The target is a BON domain-containing protein from Microbacterium kyungheense.

Target sequence: MLESCRLREPERCGRIVSKGVTVHDQTVEIVVSGPLSPDLVVTALEGFTVTTDAQGRTHVVGPVPDQARLIGLLAMFDGLHIAVISVNPIDDGDSHPHRVT

Starting minibinder sequence: DNKTKLIYFLIEFLKEQLKEYVKEAEEDKDLEFILAIMKDFYGILKNLLKRAKKNNEDEELLKKIKDVMKEYEKEIKKIAKLI

The two are predicted to dock like this:
Amino acid sequence: MLESCRLREPERCGRIVSKGVTVHDQTVEIVVSGPLSPDLVVTALEGFTVTTDAQGRTHVVGPVPDQARLIGLLAMFDGLHIAVISVNPIDDGDSHPHRVT
Amino acid sequence: DNKTKLIYFLIEFLKEQLKEYVKEAEEDKDLEFILAIMKDFYGILKNLLKRAKKNNEDEELLKKIKDVMKEYEKEIKKIAKLI
């Protein structure tokens, strides 16, 4: 079971390397520390809803068709020194973090 | 400005990621997953080039983006052949 060779990603539950674990068109919320520039959003986060809350955290919500997309986003945030606070799947049709309480 | 600085950061990030994924592919790790990530990052490069042109960024910056795109294209083709 070494298919978790997600380069430098420690979280690979969806990877087991084989794509058989990757879910299709999962909506995901990624919460990061601090604001994201509008240019980053239009360049790299096309298709995501991006909102910054009153605490200065930014919620990136959108479709992740496969695990590779998610891992790429997380690697990008890490490379840009953007701290990722949480990554959660979101129920279809609603992007409220409160629903996973 | 901040737009130009972001473009430079993304170029360097994507260059480093290419190097890392090429190394992983040489180790014959999950090639289909690596290919998918590289294609996603290539899409980001295409958007980056479009925005750099819209911002009237200098010739040197546009060249840097295009060079990284060419490297992605080359490595994507190589990995696709291994699958």
């Amino acid at each position: 079971m070494l298919e978790s060779c997600r380069l430098r990603e420690p979280e690979r539950c969806g990877r087991i390397v084989s794509k058989g674990v990757t879910v299709h068109d999962q909506t995901v919320e990624i919460v990061v520390s601090g604001p994201l520039s509008p240019d980053l959003v239009v360049t790299a986060l096309e298709g995501f809803t991006v909102t910054t809350d009153a605490q200065g955290r930014t919620h990136v919500v959108g479709p992740v068709p496969d695990q590779a997309r998610l891992i790429g986003l997380l690697a990008m945030f890490d490379g840009l020194h953007i701290a990722v606070i949480s990554v959660n799947p979101i129920d279809d049709g609603d992007s409220h973090p409160h629903r996973v309480t | 400005d901040n737009k130009t600085k972001l473009i430079y950061f993304l170029i360097e990030f994507l260059k480093e990621q290419l190097k890392e994924y090429v190394k992983e592919a040489e180790e014959d790790k999950d090639l289909e997953f690596i290919l998918a990530i590289m294609k996603d990052f290539y899409g980001i490069l295409k958007n980056l080039l479009k925005r750099a042109k819209k911002n009237n960024e200098d010739e040197e910056l546009l060249k840097k983006i295009k060079d990284v795109m060419k490297e992605y294209e080359k490595e994507i083709k190589k990995i696709a052949k291994l699958i």

All structures and binding effects here are model predictions, so experiments might show something different.

## Serine at position 17

What does Q17S do in the binder's first helix? Predicted binding is weaker. Neither the starting design nor this candidate settles into a reliable position on the target, so there are no contacts to explain the difference. The starting design serves as the reference.

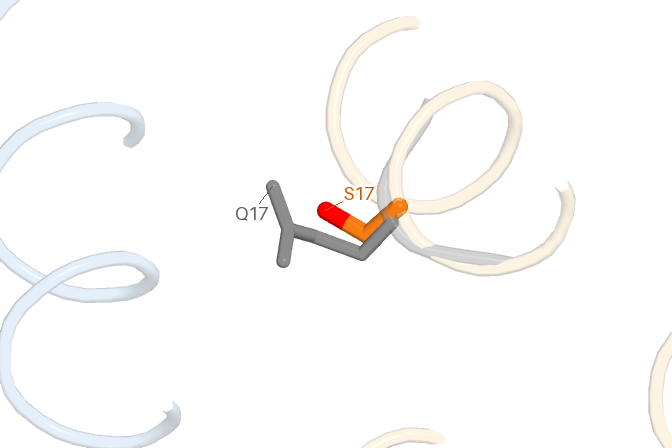
Q17S, with no target residue near enough to draw; close-ups show the old side chain in gray, the new one in orange and target residues in blue. Only one of the repeated predictions is pictured each time, with dashes for its possible hydrogen bonds; the description keeps to bonds found in a majority of the models.

## Glutamate at position 9

How does F9E, also in the first helix, fare? The modelled interface improves greatly, and this candidate becomes the reference. The binder now has a defined placement, yet E9 only grazes the target's L80, too little to explain the gain. One possibility is that trading an aromatic ring for a charge helps define which side of the helix faces water, leaving its hydrophobic neighbors to face the target.

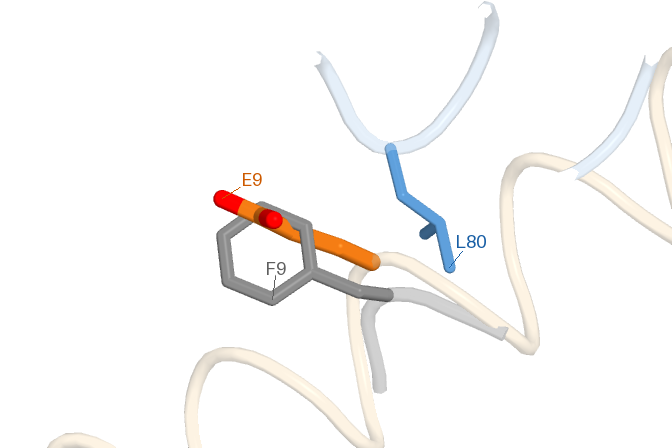
F9E beside the target's L80.

## Arginine at position 10

What happens with L10R, one residue along? Predicted affinity is much lower. The binder's L10 rests against the target's M76 and L80, and with arginine there the complex can no longer be placed with confidence. A charged group is probably costly to bury between these nonpolar side chains.

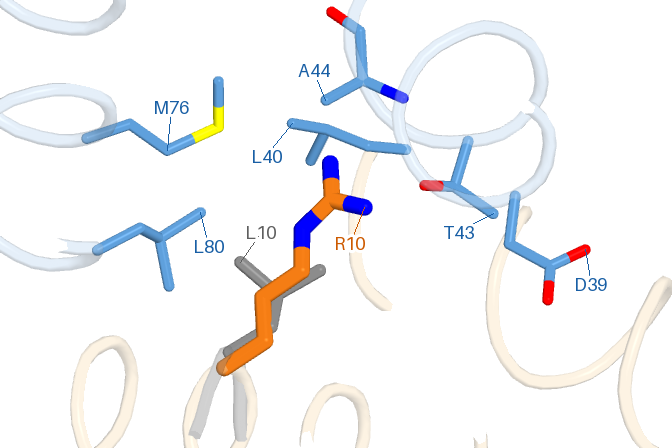
L10R with target residues D39, L40, T43, A44, M76 and L80.

## Glutamine at position 13

What is the effect of F13Q, further up the first helix? The modelled interface deteriorates sharply. The binder's F13 lies across the target's A75, M76 and G79, whereas the glutamine candidate finds no dependable docking position. Alanine and glycine leave a shallow surface on a helix, which a flat ring plausibly covers much better than a flexible, polar amide.

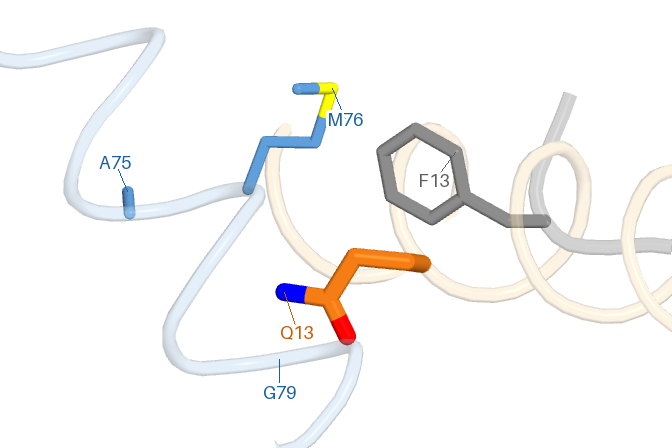
F13Q with target residues A75, M76 and G79.

## Methionine at position 10

How does L10M compare with the reference? Predicted binding is about the same. M10 keeps leucine's contact with the target's L80 but exchanges M76 for L40 and T43, while the binder's L6 picks up the target's D39. Methionine is nonpolar, flexible and close to leucine in size, so it seems to find an equivalent fit. The reference keeps L10.

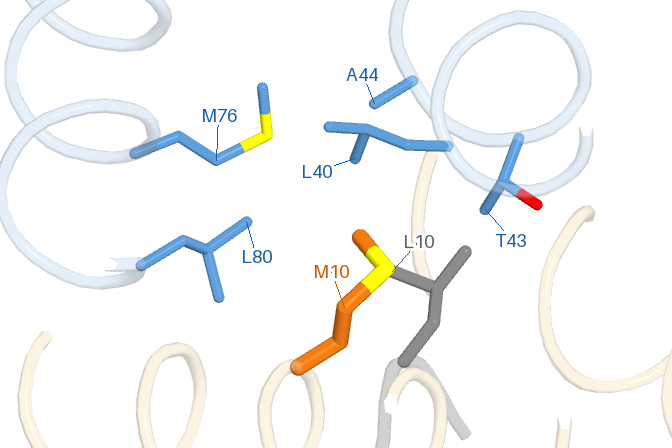
L10M among the target's L40, T43, A44, M76 and L80.

## Tryptophan at position 10

And what about L10W? It is predicted to destabilize the complex substantially. W10 retains the target's M76 and L80 and also reaches L40, T43 and A44, so the contacts alone do not explain the loss. The rigid double ring may be awkward to accommodate here: touching more of the target need not mean fitting it better.

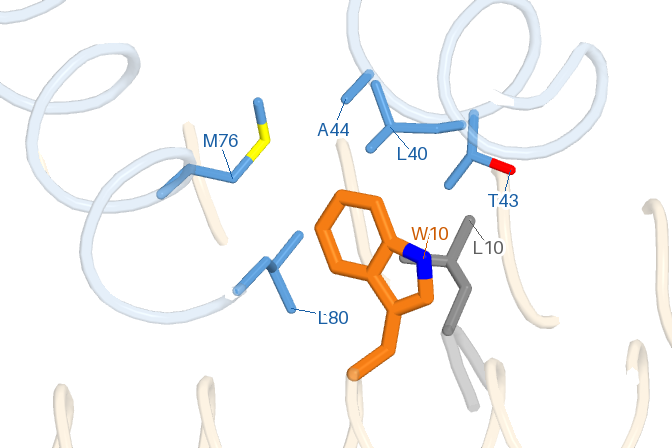
L10W among the target's L40, T43, A44, M76 and L80.

## Phenylalanine at position 10

Where does L10F leave the design? Predicted affinity is far lower. Leucine's packing against the target's M76 and L80 gives way to a complex with no well-defined arrangement. Phenylalanine is hydrophobic too, so the difficulty may be its shape, at least with the surrounding binder residues as they stand in this reference.

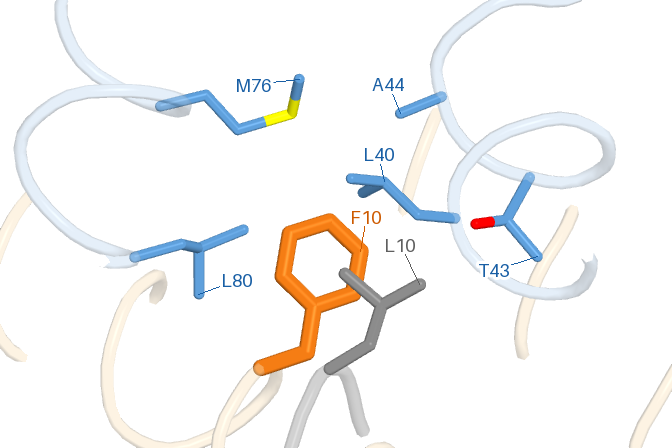
L10F with target residues L40, T43, A44, M76 and L80.

## Histidine at position 33

What does F33H do in the binder's second helix? Predicted binding is much weaker. F33 sits against the target's Q67, A68 and I71, and with histidine the binder's placement becomes uncertain. Histidine keeps a flat ring but is smaller and more polar, which suggests that this patch depends on hydrophobic coverage.

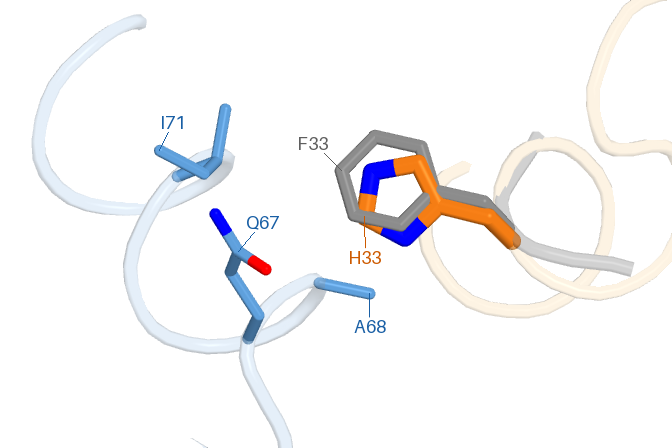
F33H with target residues Q67, A68 and I71.

## Tyrosine at position 47

How does the complex respond to N47Y, later in the second helix? The modelled interface deteriorates badly. The binder's N47 nestles against the target's T43 and makes hydrogen bonds to that residue's backbone and to E46. Tyrosine leaves no trustworthy binding geometry. Its hydroxyl sits at the end of a long, rigid ring and probably cannot reproduce the bonds of a compact amide.

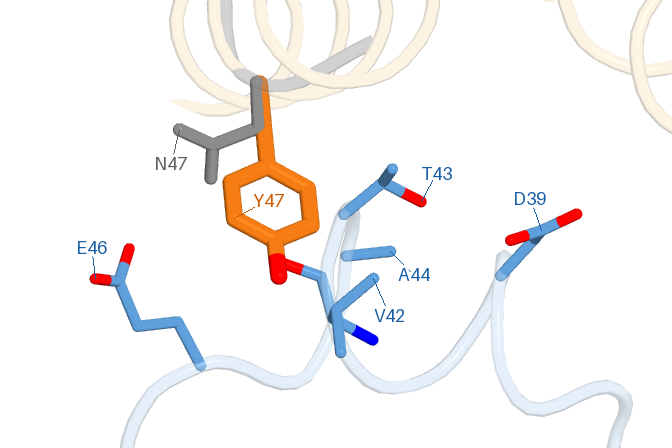
N47Y with target residues D39, V42, T43, A44 and E46.

## Tryptophan at position 44

What comes of I44W, about a helical turn earlier? It is predicted to stabilize the complex greatly, and this candidate, carrying F9E and I44W, becomes the reference. The binder's I44 touches only the target's A44. W44 keeps that contact and extends to T43, G72, L73 and M76, bridging two helical stretches of the target.

Nearby, the binder's I37 moves from the target's A68 to I71 and G72, and the binder's D40 forms a salt bridge with the target's R69. The broad ring likely fills space that isoleucine leaves open, helping the rest of the helix settle.

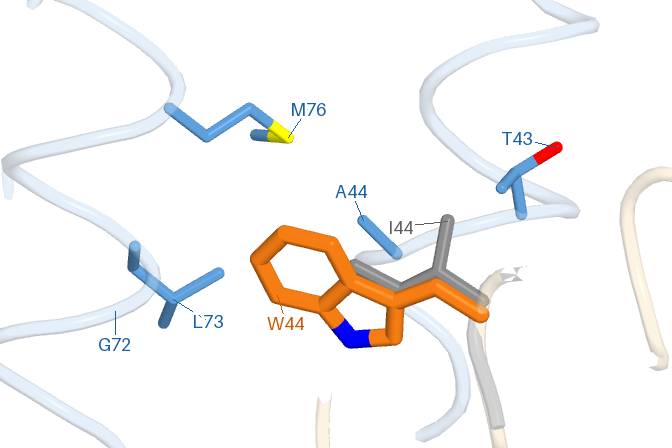
I44W with target residues T43, A44, G72, L73 and M76.

## Phenylalanine at position 6

What does L6F change near the start of the first helix? Predicted affinity is essentially unchanged. The binder's L6 touches the target's L80, and F6 adds D39 and L40. This end of the interface appears to have room for a ring without rewarding it, so L6 stays.

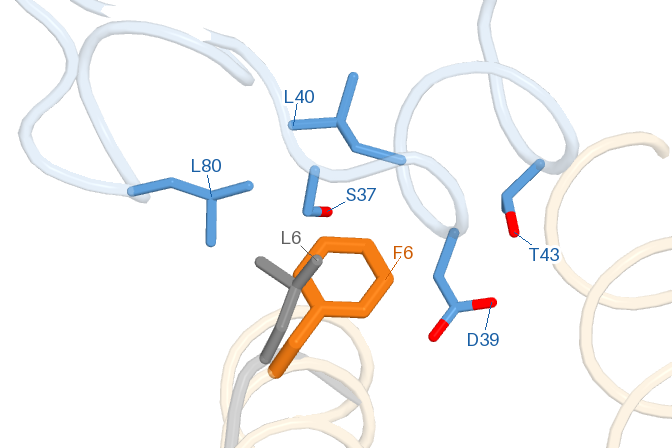
L6F with target residues S37, D39, L40, T43 and L80.

## Leucine at position 44

How does W44L perform? Predicted binding is weaker. L44 still meets the target's T43 and A44 but falls short of G72, L73 and M76. The binder's D40 loses its packing and salt bridge with the target's R69, its L6 shifts from L80 to D39, and its R51 gains a contact with T43. As with isoleucine, a smaller hydrophobic side chain seems unable to span the site.

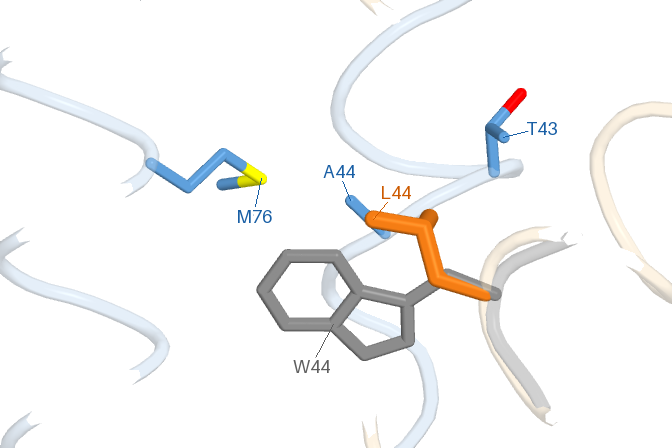
W44L with target residues T43, A44 and M76.

## Glutamine at position 41

What follows from F41Q in the second helix? Predicted affinity is markedly lower. The binder's F41 covers the target's G72, while Q41 makes no lasting contact with the target. The binder's I37 also slips from G72 to A68, and its L6 loses L80. Glycine leaves the backbone exposed for close packing, and phenylalanine may both exploit that and brace its neighbors in the binder.

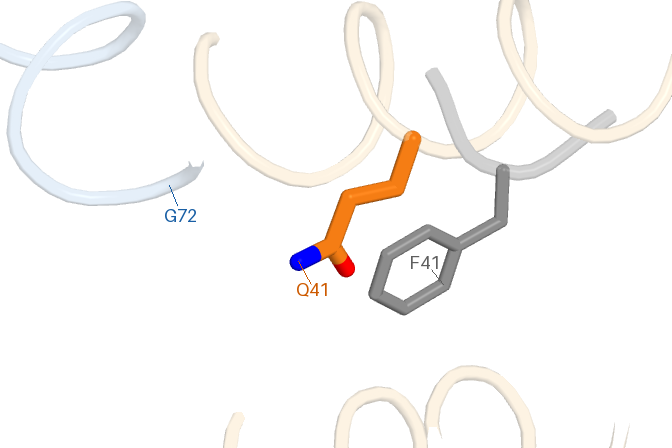
F41Q beside the target's G72.

## Aspartate at position 55

Does N55D, toward the end of the second helix, make a difference? The modelled interface holds about level. The binder's N55 just brushes the target's D39, and D55 has no persistent partner. Elsewhere, the binder's L6 gains the target's D39 and its E24 forms a salt bridge with the target's R8, with no net benefit. Position 55 is probably peripheral enough to keep like charges apart. The reference retains N55.

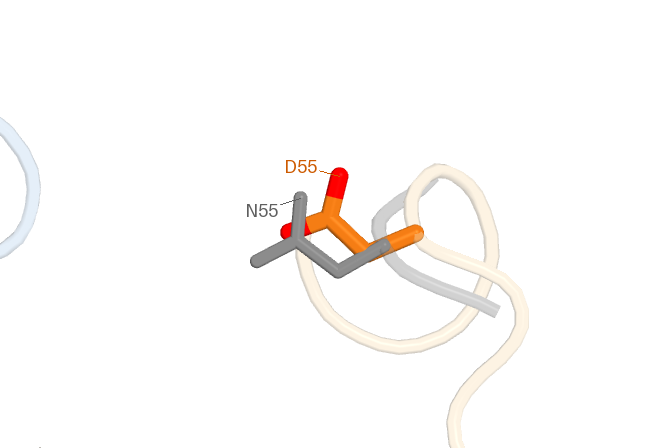
N55D, with no target residue close enough to be drawn.

## Phenylalanine at position 10, alongside W44

What does L10F do now that the reference contains W44? Predicted binding is about the same, and L10 is retained. In this reference, L10 contacts the target's T43 and M76; F10 keeps both and adds L40 and L80.

The same substitution was very damaging earlier, and I44W is the only sequence difference between the two backgrounds. W44 may anchor the binder well enough to accommodate the ring, a reminder that a substitution's effect depends on its surroundings.

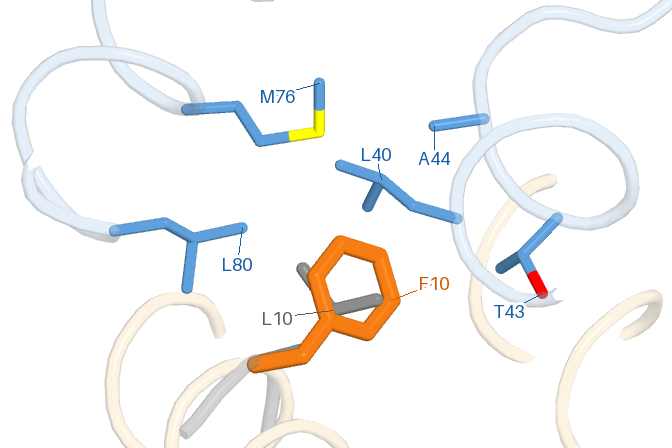
L10F in the W44 background, with target residues L40, T43, A44, M76 and L80.

## Lysine at position 55

What about a positive charge, with N55K? Predicted affinity hardly moves. K55 turns asparagine's glancing contact with the target's D39 into a salt bridge, but ion pairs exposed to water often contribute little. With neither aspartate nor lysine making a difference, the position looks permissive, and the reference is unchanged.

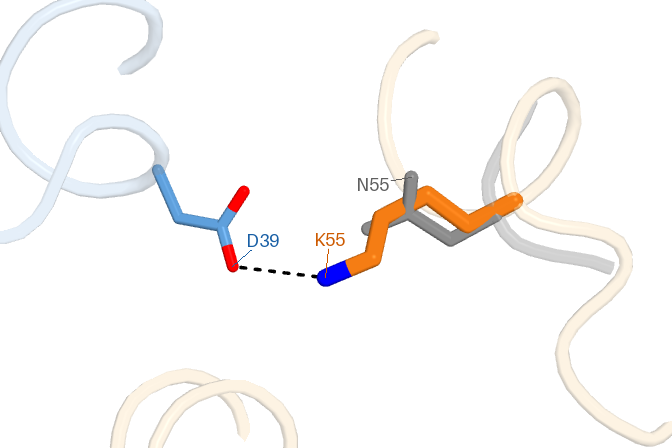
N55K beside the target's D39.

## Glutamine at position 44

How does W44Q affect the complex? It is predicted to destabilize it severely. Tryptophan's packing across the target's T43, A44, G72, L73 and M76 is replaced by a hydrogen bond to the G72 backbone, and the binder shifts. Its F33 loses the target's A68, its I37 moves from G72 to A68, and its D40 comes against A68, while L6 gains D39.

The binder's D40 also moves away from the like-charged D66 of the target, but that does not rescue the candidate. Together with isoleucine and leucine, glutamine suggests that position 44 needs both breadth and hydrophobicity.

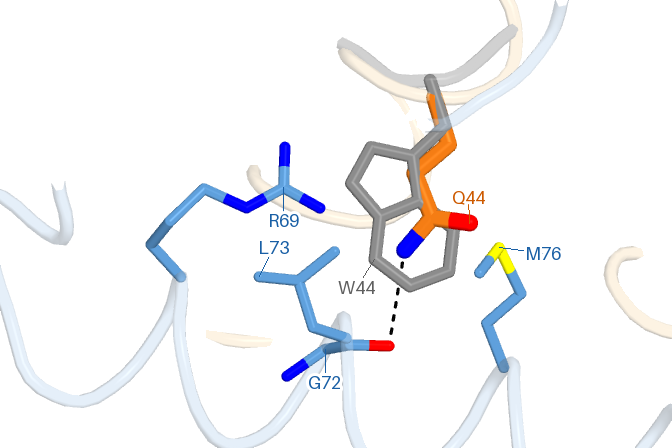
W44Q with target residues R69, G72, L73 and M76.

## Tyrosine at position 48

What is the result of L48Y, a turn beyond W44? The modelled interface deteriorates considerably. The binder's L48 leans on the target's T43, whereas Y48 lies against D39. The binder's N47 loses its packing with T43, its R51 loses its packing with D39, and its I37 moves from G72 to A68. The longer ring seems to disturb the seating of the second helix, so L48 remains.

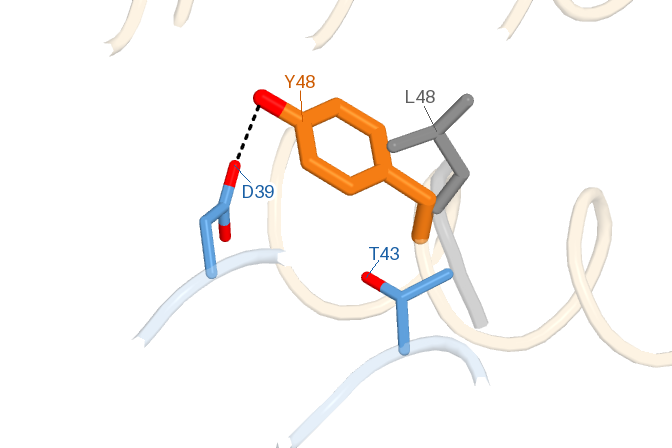
L48Y with target residues D39 and T43.

## What this target wants from a binder

The best design overall carries F9E and I44W. It has a confidently modelled interface and far stronger predicted binding than the starting design.

Final sequence: DNKTKLIYELIEFLKEQLKEYVKEAEEDKDLEFILAIMKDFYGWLKNLLKRAKKNNEDEELLKKIKDVMKEYEKEIKKIAKLI

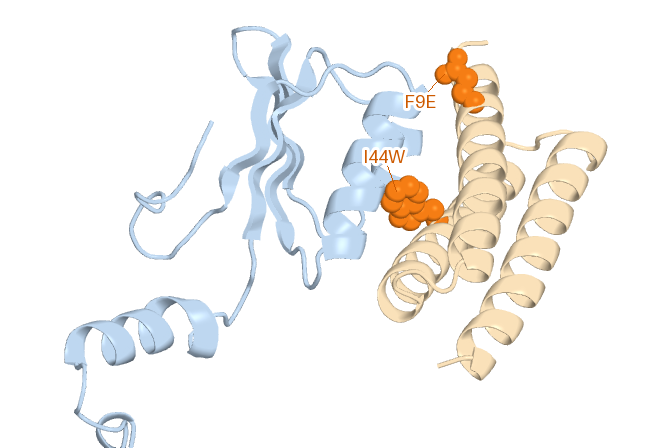
The whole final complex, with the target in pale blue, the binder in pale orange and the side chains that differ from the start as orange spheres.

The predictions favor a hydrophobic face built from both binder helices. At its center, position 44 does best with tryptophan, spanning the target's T43, A44, G72, L73 and M76. Phenylalanines at binder positions 13, 33 and 41 cover the target's A75 and M76, its Q67, A68 and I71, and its G72, respectively. The binder's I37 adds packing against I71 and G72, though it was never substituted.

Leucine suits binder positions 6, 10 and 48. Phenylalanine is tolerated at 6; at 10, methionine was tolerated before W44 arrived and phenylalanine only afterwards. Position 9 favors glutamate over phenylalanine, despite lying outside the main contacts.

Around this core, the predictions favor a compact hydrogen-bonding asparagine at binder position 47, by the target's T43. The binder's D40 and R51 form salt bridges with the target's R69 and D39, although their individual value is untested, and position 55 accepts either charge. The changes to avoid, according to the predictions, are polar or charged replacements at binder positions 10, 13, 33, 41 and 44, a smaller side chain at 44, tyrosine at 47 or 48, and tryptophan at 10, which was tested only without W44.